Interviewer: What chemical problem does this site pose?

Designer: The target is an archaeal DUF2283 domain-containing protein, and the site is made largely of strands, where aromatic and aliphatic side chains lie among acids and amides. An antibody Fv has to cover the greasy parts while finding partners for the polar groups it takes out of water. The structures, and every verdict on whether binding rises, falls or holds, are computed rather than measured.

Interviewer: The target sequence is: MKQLNITRSRKEYIIKDLKFNYDKLNDLLYVYRENSNVYTNIVVGEFHLEFDKEGEIVGMEILKASELLSEYGILKKSLENIENVSFKVVVNNNSLLVFLGINALNEEKSATITMSDIKSPIMQVVA

The starting Fv is: VH: QVQLVQSGAEVKKPGASVKVSCKAFGYTFTTHNIHWVRQAPGQGLEWVGWIKPFVGKTNYAQKFQGRVTMTRDTSISTAYMELSRLRSDDTAVYYCARLKDLGGYLSYLDYWGQGTMVTVSS VL: DIQMTQSPSSVSASVGDRVTIACRASQSILTALNWYQQRPGKAPQLLIYAASTLQSGVPSRFSGSGSGTDFTLTINSLQPEDFATYYCQQSLVVILTFGGGTKLEIK

In silico complex, binder last:
Amino acid sequence: MKQLNITRSRKEYIIKDLKFNYDKLNDLLYVYRENSNVYTNIVVGEFHLEFDKEGEIVGMEILKASELLSEYGILKKSLENIENVSFKVVVNNNSLLVFLGINALNEEKSATITMSDIKSPIMQVVA
Amino acid sequence: QVQLVQSGAEVKKPGASVKVSCKAFGYTFTTHNIHWVRQAPGQGLEWVGWIKPFVGKTNYAQKFQGRVTMTRDTSISTAYMELSRLRSDDTAVYYCARLKDLGGYLSYLDYWGQGTMVTVSS
Amino acid sequence: DIQMTQSPSSVSASVGDRVTIACRASQSILTALNWYQQRPGKAPQLLIYAASTLQSGVPSRFSGSGSGTDFTLTINSLQPEDFATYYCQQSLVVILTFGGGTKLEIK
């Protein structure tokens, strides 16, 4: 029963044509699809996910990025030297699963961030 | 204390362009989107668009697409709105406002500039 | 775009009166509805967000209600400083739209 619901509301991307910017003064990482139009967003703690009119994920802002990503081995030095980035998001009912990949300093690091029981009414629009 | 201070009133002829500035004080400029809203004399509020100052990404109301350009200079914490090919019905007070964004339906324009009167007359 | 329709366009009332202003969205916006007050010659100021939550410092005589497409701003016991124009604005999407405004005039 739960597997059928997951299949119905699942959305997955490996996003091409990503741009990224890291503000080292304010510790803010922004990863986004070039030439995309944000329609709405979801905010969970320091993670801001951006969606277009079709419900596709077009960007993500991470506040306090070095602080939150350090447990995955993604340190401030890595964020200051990003070579490329990828992310994948799975949206299931009232949850989000974010996979962030960062290549920096000849190393590949990844983070898996789970957001459960999101009570925002926007989940009804984007899920 | 947060404050948005706009450039002074402008008088323009039809066909010209105008560029209004909005300087931010009392917060980190790159952390909030800046919206532009105009109000013709005796009329209601009309959304023009927004800019995300961190990266310069913009979103414009369809009515202004092709005539409006929003930019910013993060080194002086200033947003700009330029409107081209002016006509008399562009006469309005132009406001900048900061978005407090807590996600979707929990967002609002919490601080507004004082407004810039732009008069377009022959 | 989500169209916002506001009524009435103007209302005359006396100090102490109860005034109700309506706002309707062209599609459901859940509770993503803000109310602003604009006094003559001033920029708008936030009164209410998320349909019913009063901004800090707003008098309790102001209240908001509604969800979906139909929303109401109510001012109980009208005061002289409440003479202003009131706007609703949807915040469901990042493309903002405002109602046409309701001018409140003191008799």

H: and L: mark the binder's heavy and light chains, target residues have no prefix, and numbering runs sequentially along each chain. What does H:Lys57Arg, in CDR-H2, do?

Designer: Predicted binding is essentially unchanged. The lysine hydrogen-bonds to Ser36, including its backbone. Arginine hydrogen-bonds to Ser36 and Tyr30, lies against Tyr30 and Tyr32, and forms a salt bridge with Glu50. That acid already pairs with H:Lys52, so another positive partner may add little. The working design keeps lysine.

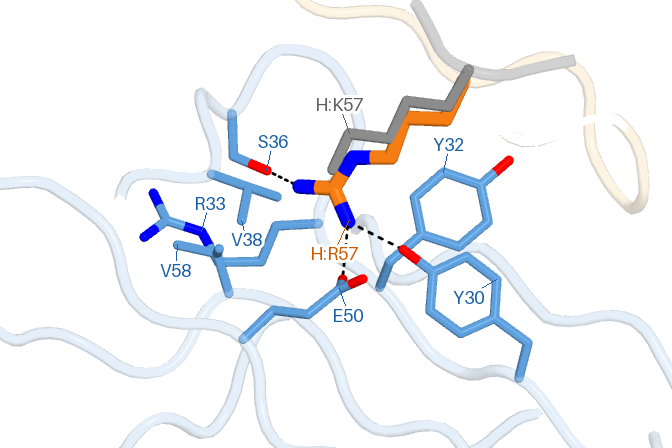
H:Lys57Arg, with the old side chain in gray, the new one in orange, and target residues including Tyr30, Tyr32, Ser36 and Glu50 in blue. Dashes in these pictures mark polar contacts in a single prediction; the discussion ignores those that don't recur across predictions.

Interviewer: And H:Thr31Leu, in CDR-H1?

Designer: It outperforms the start in silico and becomes the working design. Threonine has no lasting contact with the target, whereas leucine grazes Asn26 and Leu28. Elsewhere, H:Gly104 gains a main-chain hydrogen bond with the backbone of Asn41. The longer nonpolar side chain may help seat the binder, though such light contact is only a partial explanation.

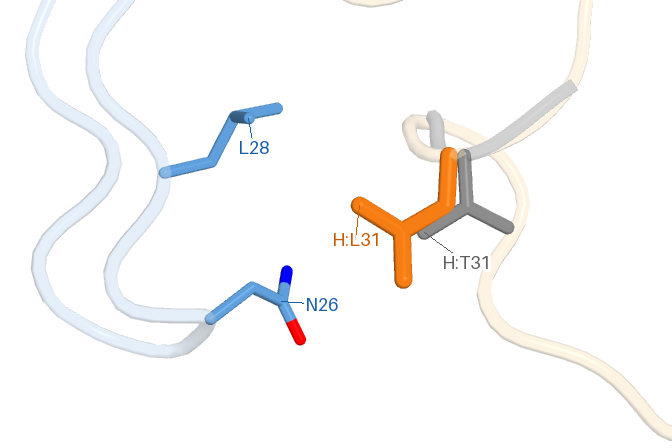
H:Thr31Leu beside target Asn26 and Leu28.

Interviewer: How does L:Val94Leu fare in CDR-L3?

Designer: It leaves predicted binding about the same, so valine stays. Valine rests against Val38 and Tyr39, while leucine rests against Thr40, and neighboring L:Ile95 picks up Tyr39. Both make the same backbone hydrogen bond with Tyr39. It looks like an even exchange of packing.

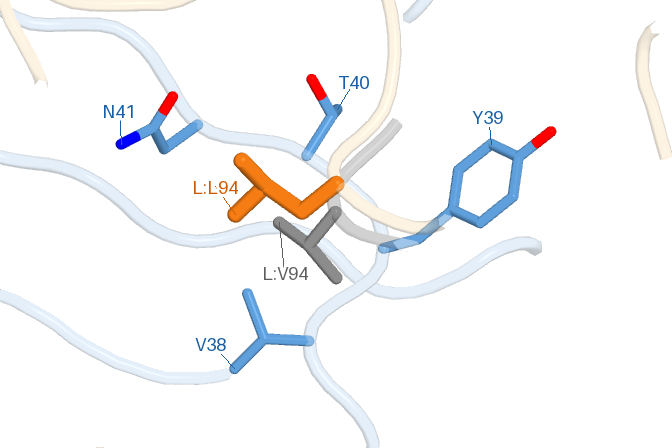
L:Val94Leu with target Val38, Tyr39, Thr40 and Asn41.

Interviewer: What about the same substitution in CDR-H2, H:Val55Leu?

Designer: Predicted binding is greatly reduced, and the mutation is dropped. Valine sits against Asn21 and Tyr30. With leucine, the binder cannot be placed reliably on the target, so there are no new contacts to interpret. One possibility is that this spot has room for a compact side chain but not a longer one.

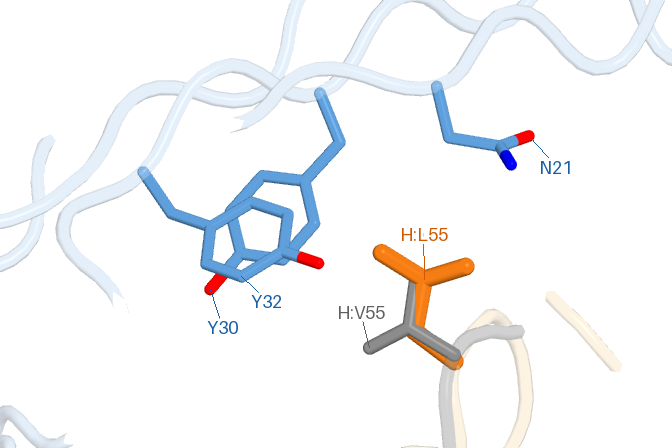
H:Val55Leu near target Asn21, Tyr30 and Tyr32.

Interviewer: What happens with L:Val94Glu?

Designer: It underperforms the working design in silico and is set aside. Glutamate keeps valine's contacts with Val38 and Tyr39, reaches Thr40, and hydrogen-bonds to Asn41. H:Leu31 and H:Lys57 also gain packing, but H:Gly104 loses its bond to the Asn41 backbone. Partly burying a carboxylate probably costs more than the added contacts repay.

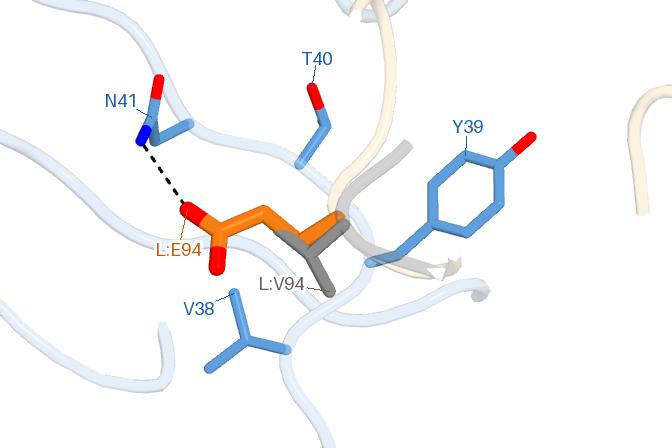
L:Val94Glu alongside the target stretch from Val38 to Asn41.

Interviewer: In CDR-H3, what comes of H:Gly104Asp?

Designer: Predicted binding is reduced, so glycine remains. Glycine uses its backbone to hydrogen-bond with Asn41. Aspartate loses those bonds and only brushes Val43 and Ser120, although L:Ile95 gains contact with Tyr39. I infer that a charge with no partner here disturbs the loop's pairing with the target strand.

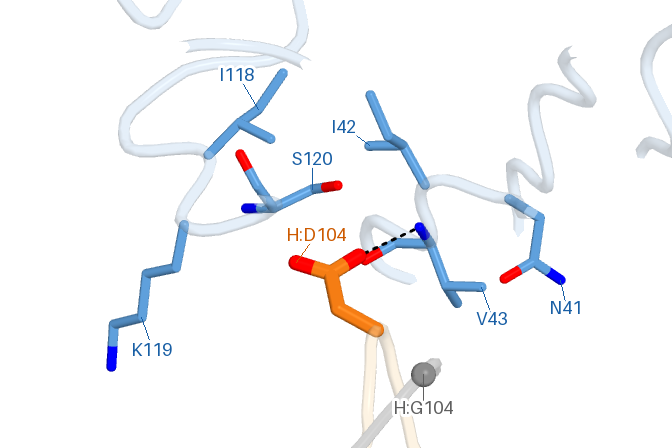
H:Gly104Asp near target Asn41, Val43 and Ser120, with the old binder laid onto the new pose.

Interviewer: And one residue earlier, H:Gly103Glu?

Designer: This round improves predicted binding, and the mutation joins the working design. Glycine only skims Asn41, Ile42 and Val43. Glutamate lies against Val44 and hydrogen-bonds to the backbone of Gly45, while H:Gly104 gives up Asn41 to pair with the backbone of Val43. Glutamate seems to suit this spot because its methylenes can cover a valine while its tip finds a polar partner.

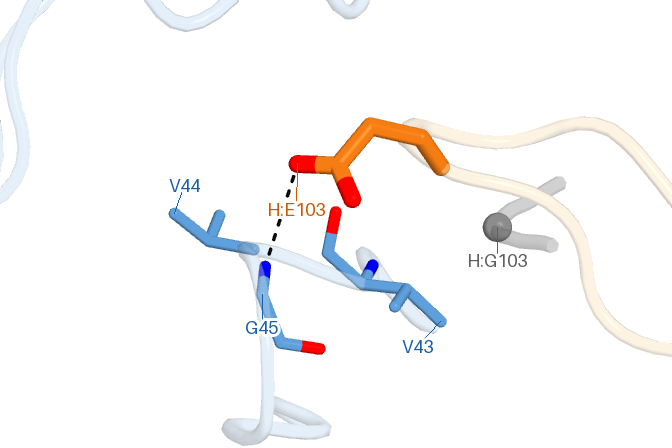
H:Gly103Glu with target Val43, Val44 and Gly45, the old binder overlaid on the new pose.

Interviewer: What do H:Thr28Gly and L:Val94Leu do together?

Designer: The pair outperforms the working design in silico, and both are carried forward. In CDR-H1, H:Thr28 leans on Asn26, which glycine scarcely reaches, but H:Thr30 now hydrogen-bonds to Asn26 and H:Leu31 settles against it. L:Leu94 keeps the backbone bond and packing with Tyr39 and trades Val38 for Thr40, while H:Trp50 takes up Val38. The leucine alone makes no clear difference in an earlier background, but neither mutation is isolated in this one, so the gain belongs to the pair.

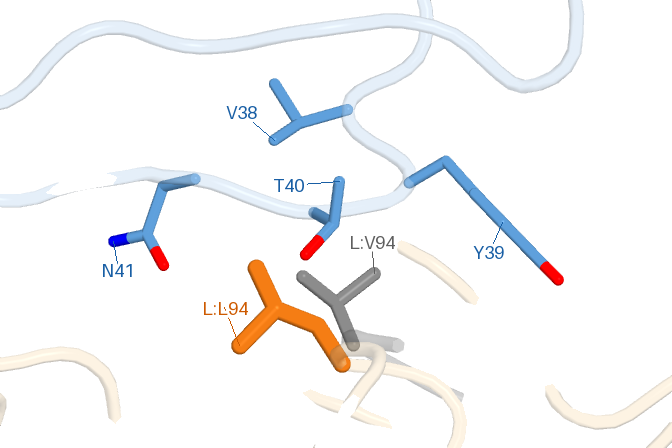
L:Val94Leu shown with target Val38, Tyr39, Thr40 and Asn41.

Interviewer: How does H:Gly104Leu compare?

Designer: Predicted binding is about level, and glycine is retained. Leucine preserves the backbone hydrogen bond with Val43. L:Val93 gains contact with Thr40, while H:Glu103 loses its packing with Val44 and H:Tyr105 loses Lys119. A side chain can therefore fit here, at least in this background, which suggests that aspartate's trouble has more to do with charge than size.

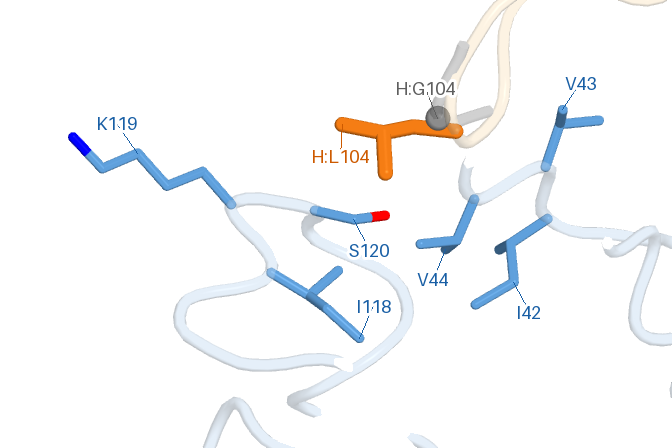
H:Gly104Leu among target Ile42, Val43, Val44, Lys119 and Ser120.

Interviewer: What does an aromatic ring do in CDR-L3, with L:Leu94Phe?

Designer: The two perform much alike in silico, so leucine stays. Phenylalanine keeps the contacts with Tyr39 and Thr40 and spreads onto Val38 and Asn41. The backbone bond with Tyr39 persists. This position appears to accept nonpolar side chains of several sizes without rewarding extra bulk.

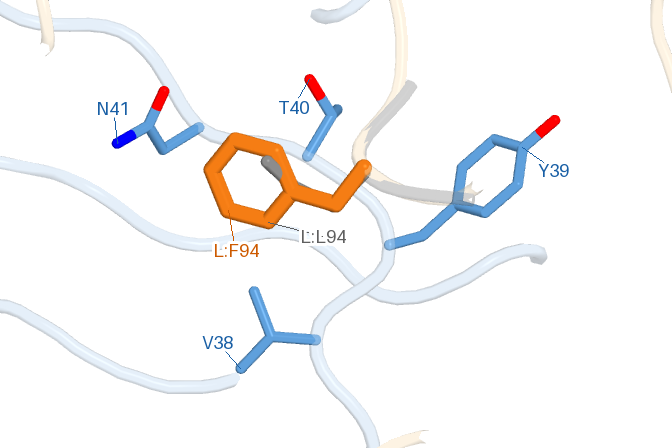
L:Leu94Phe next to target Val38 through Asn41.

Interviewer: And H:Lys52Leu in CDR-H2 combined with H:Asp101Leu in CDR-H3?

Designer: Together they reduce predicted binding, and neither is kept. H:Leu52 still meets Tyr30 but cannot make lysine's salt bridges with Glu50 and Glu61. H:Leu101 still meets Val43 and His48, but aspartate's hydrogen bond to Asn41 becomes simple packing. Depriving those polar groups of partners is a likely cost, though this round cannot say which mutation matters more.

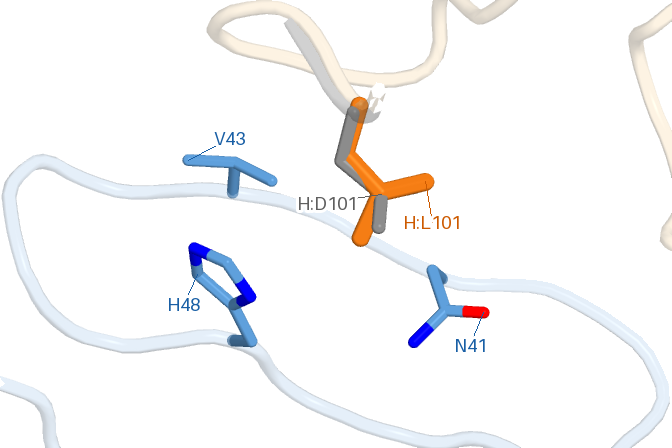
H:Asp101Leu with target Asn41, Val43 and His48.

Interviewer: What is the result of L:Thr31Ser, in CDR-L1?

Designer: There is no real change in predicted binding. Neither side chain makes a persistent contact with the target, so removing a methyl group presumably alters little at the interface. The working design keeps threonine.

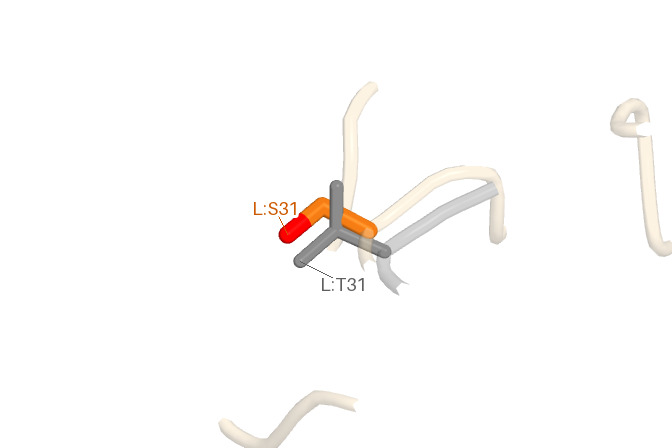
L:Thr31Ser, with no target residue close enough to be drawn.

Interviewer: Back in CDR-H2, how does H:Phe54Tyr do?

Designer: Tyrosine underperforms in silico, so phenylalanine remains. The phenyl ring nestles among Asn21, Tyr22, Asp23, Leu28 and Tyr30. Tyrosine keeps those neighbors and adds hydrogen bonds to the Asn21 side chain and the backbones of Asn21, Tyr22, Asp23 and Leu28. The contacts alone don't explain the decline. Perhaps the hydroxyl crowds this pocket, or loses more on leaving water than it recovers there.

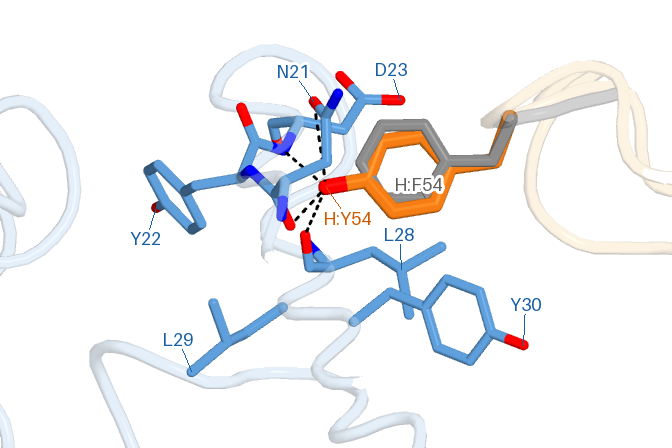
H:Phe54Tyr amid target Asn21, Tyr22, Asp23, Leu28 and Tyr30.

Interviewer: And the reverse substitution in CDR-H3, H:Tyr105Phe?

Designer: Predicted binding holds roughly steady, and tyrosine stays. Either ring lies along Lys119, Ser120 and Pro121, which suggests that the ring supplies the contact and the hydroxyl contributes little.

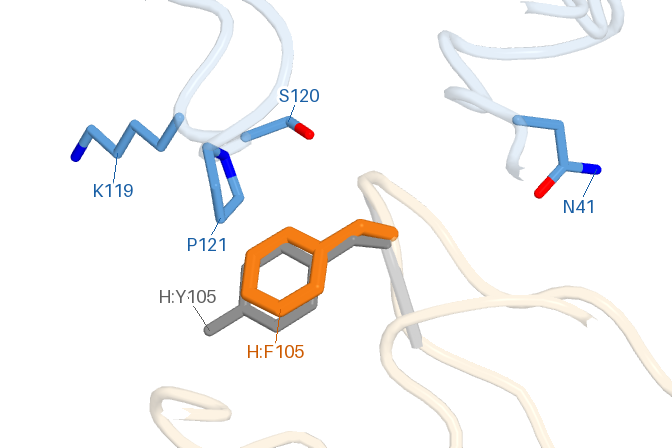
H:Tyr105Phe with target Asn41, Lys119, Ser120 and Pro121.

Interviewer: What about L:Leu30Phe, in CDR-L1?

Designer: It roughly matches the working design in silico and is not adopted. Leucine and phenylalanine both rest on Pro121, and with the larger residue H:Tyr105 loses its packing against Lys119. Leucine seems to cover the proline well enough already.

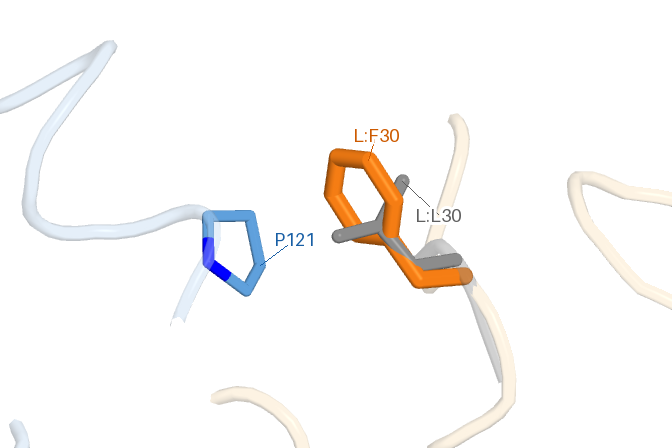
L:Leu30Phe beside target Pro121.

Interviewer: Which design comes out best overall?

Designer: The one carrying H:Thr28Gly, H:Thr31Leu, H:Gly103Glu and L:Val94Leu. Its predicted binding is greatly improved over the start, and its interface is modelled with confidence.

Its sequence is: VH: QVQLVQSGAEVKKPGASVKVSCKAFGYGFTLHNIHWVRQAPGQGLEWVGWIKPFVGKTNYAQKFQGRVTMTRDTSISTAYMELSRLRSDDTAVYYCARLKDLEGYLSYLDYWGQGTMVTVSS VL: DIQMTQSPSSVSASVGDRVTIACRASQSILTALNWYQQRPGKAPQLLIYAASTLQSGVPSRFSGSGSGTDFTLTINSLQPEDFATYYCQQSLVLILTFGGGTKLEIK

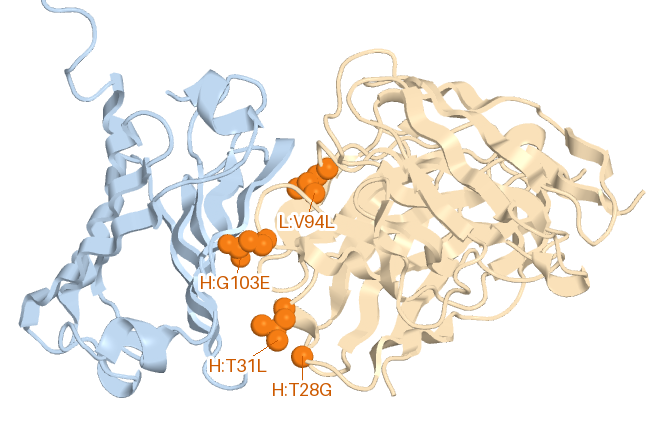
The whole final complex, with the target in pale blue, the binder in pale orange, and side chains that differ from the start as orange spheres.

Interviewer: So what does this target want from a binder?

Designer: Around Asn21, Leu28 and Tyr30, the predictions favor closely fitted nonpolar side chains: phenylalanine at H:54, valine at H:55 and leucine at H:31. Along Val38 to Gly45, they favor backbone pairing from L:94 and H:104, with a nonpolar side chain at L:94 and glutamate at H:103 reaching Gly45. Glycine at H:28 is favored in company with leucine at L:94.

They also favor keeping the combination of H:Lys52, facing Glu50 and Glu61, and H:Asp101, facing Asn41. The Pro121 patch is more forgiving, accepting tyrosine or phenylalanine at H:105 and leucine or phenylalanine at L:30.

They argue against leucine at H:55, a ring hydroxyl at H:54, acids at L:94 or H:104, and replacing both H:Lys52 and H:Asp101 with leucine. On this surface, added contacts alone are a poor guide to improved predicted binding.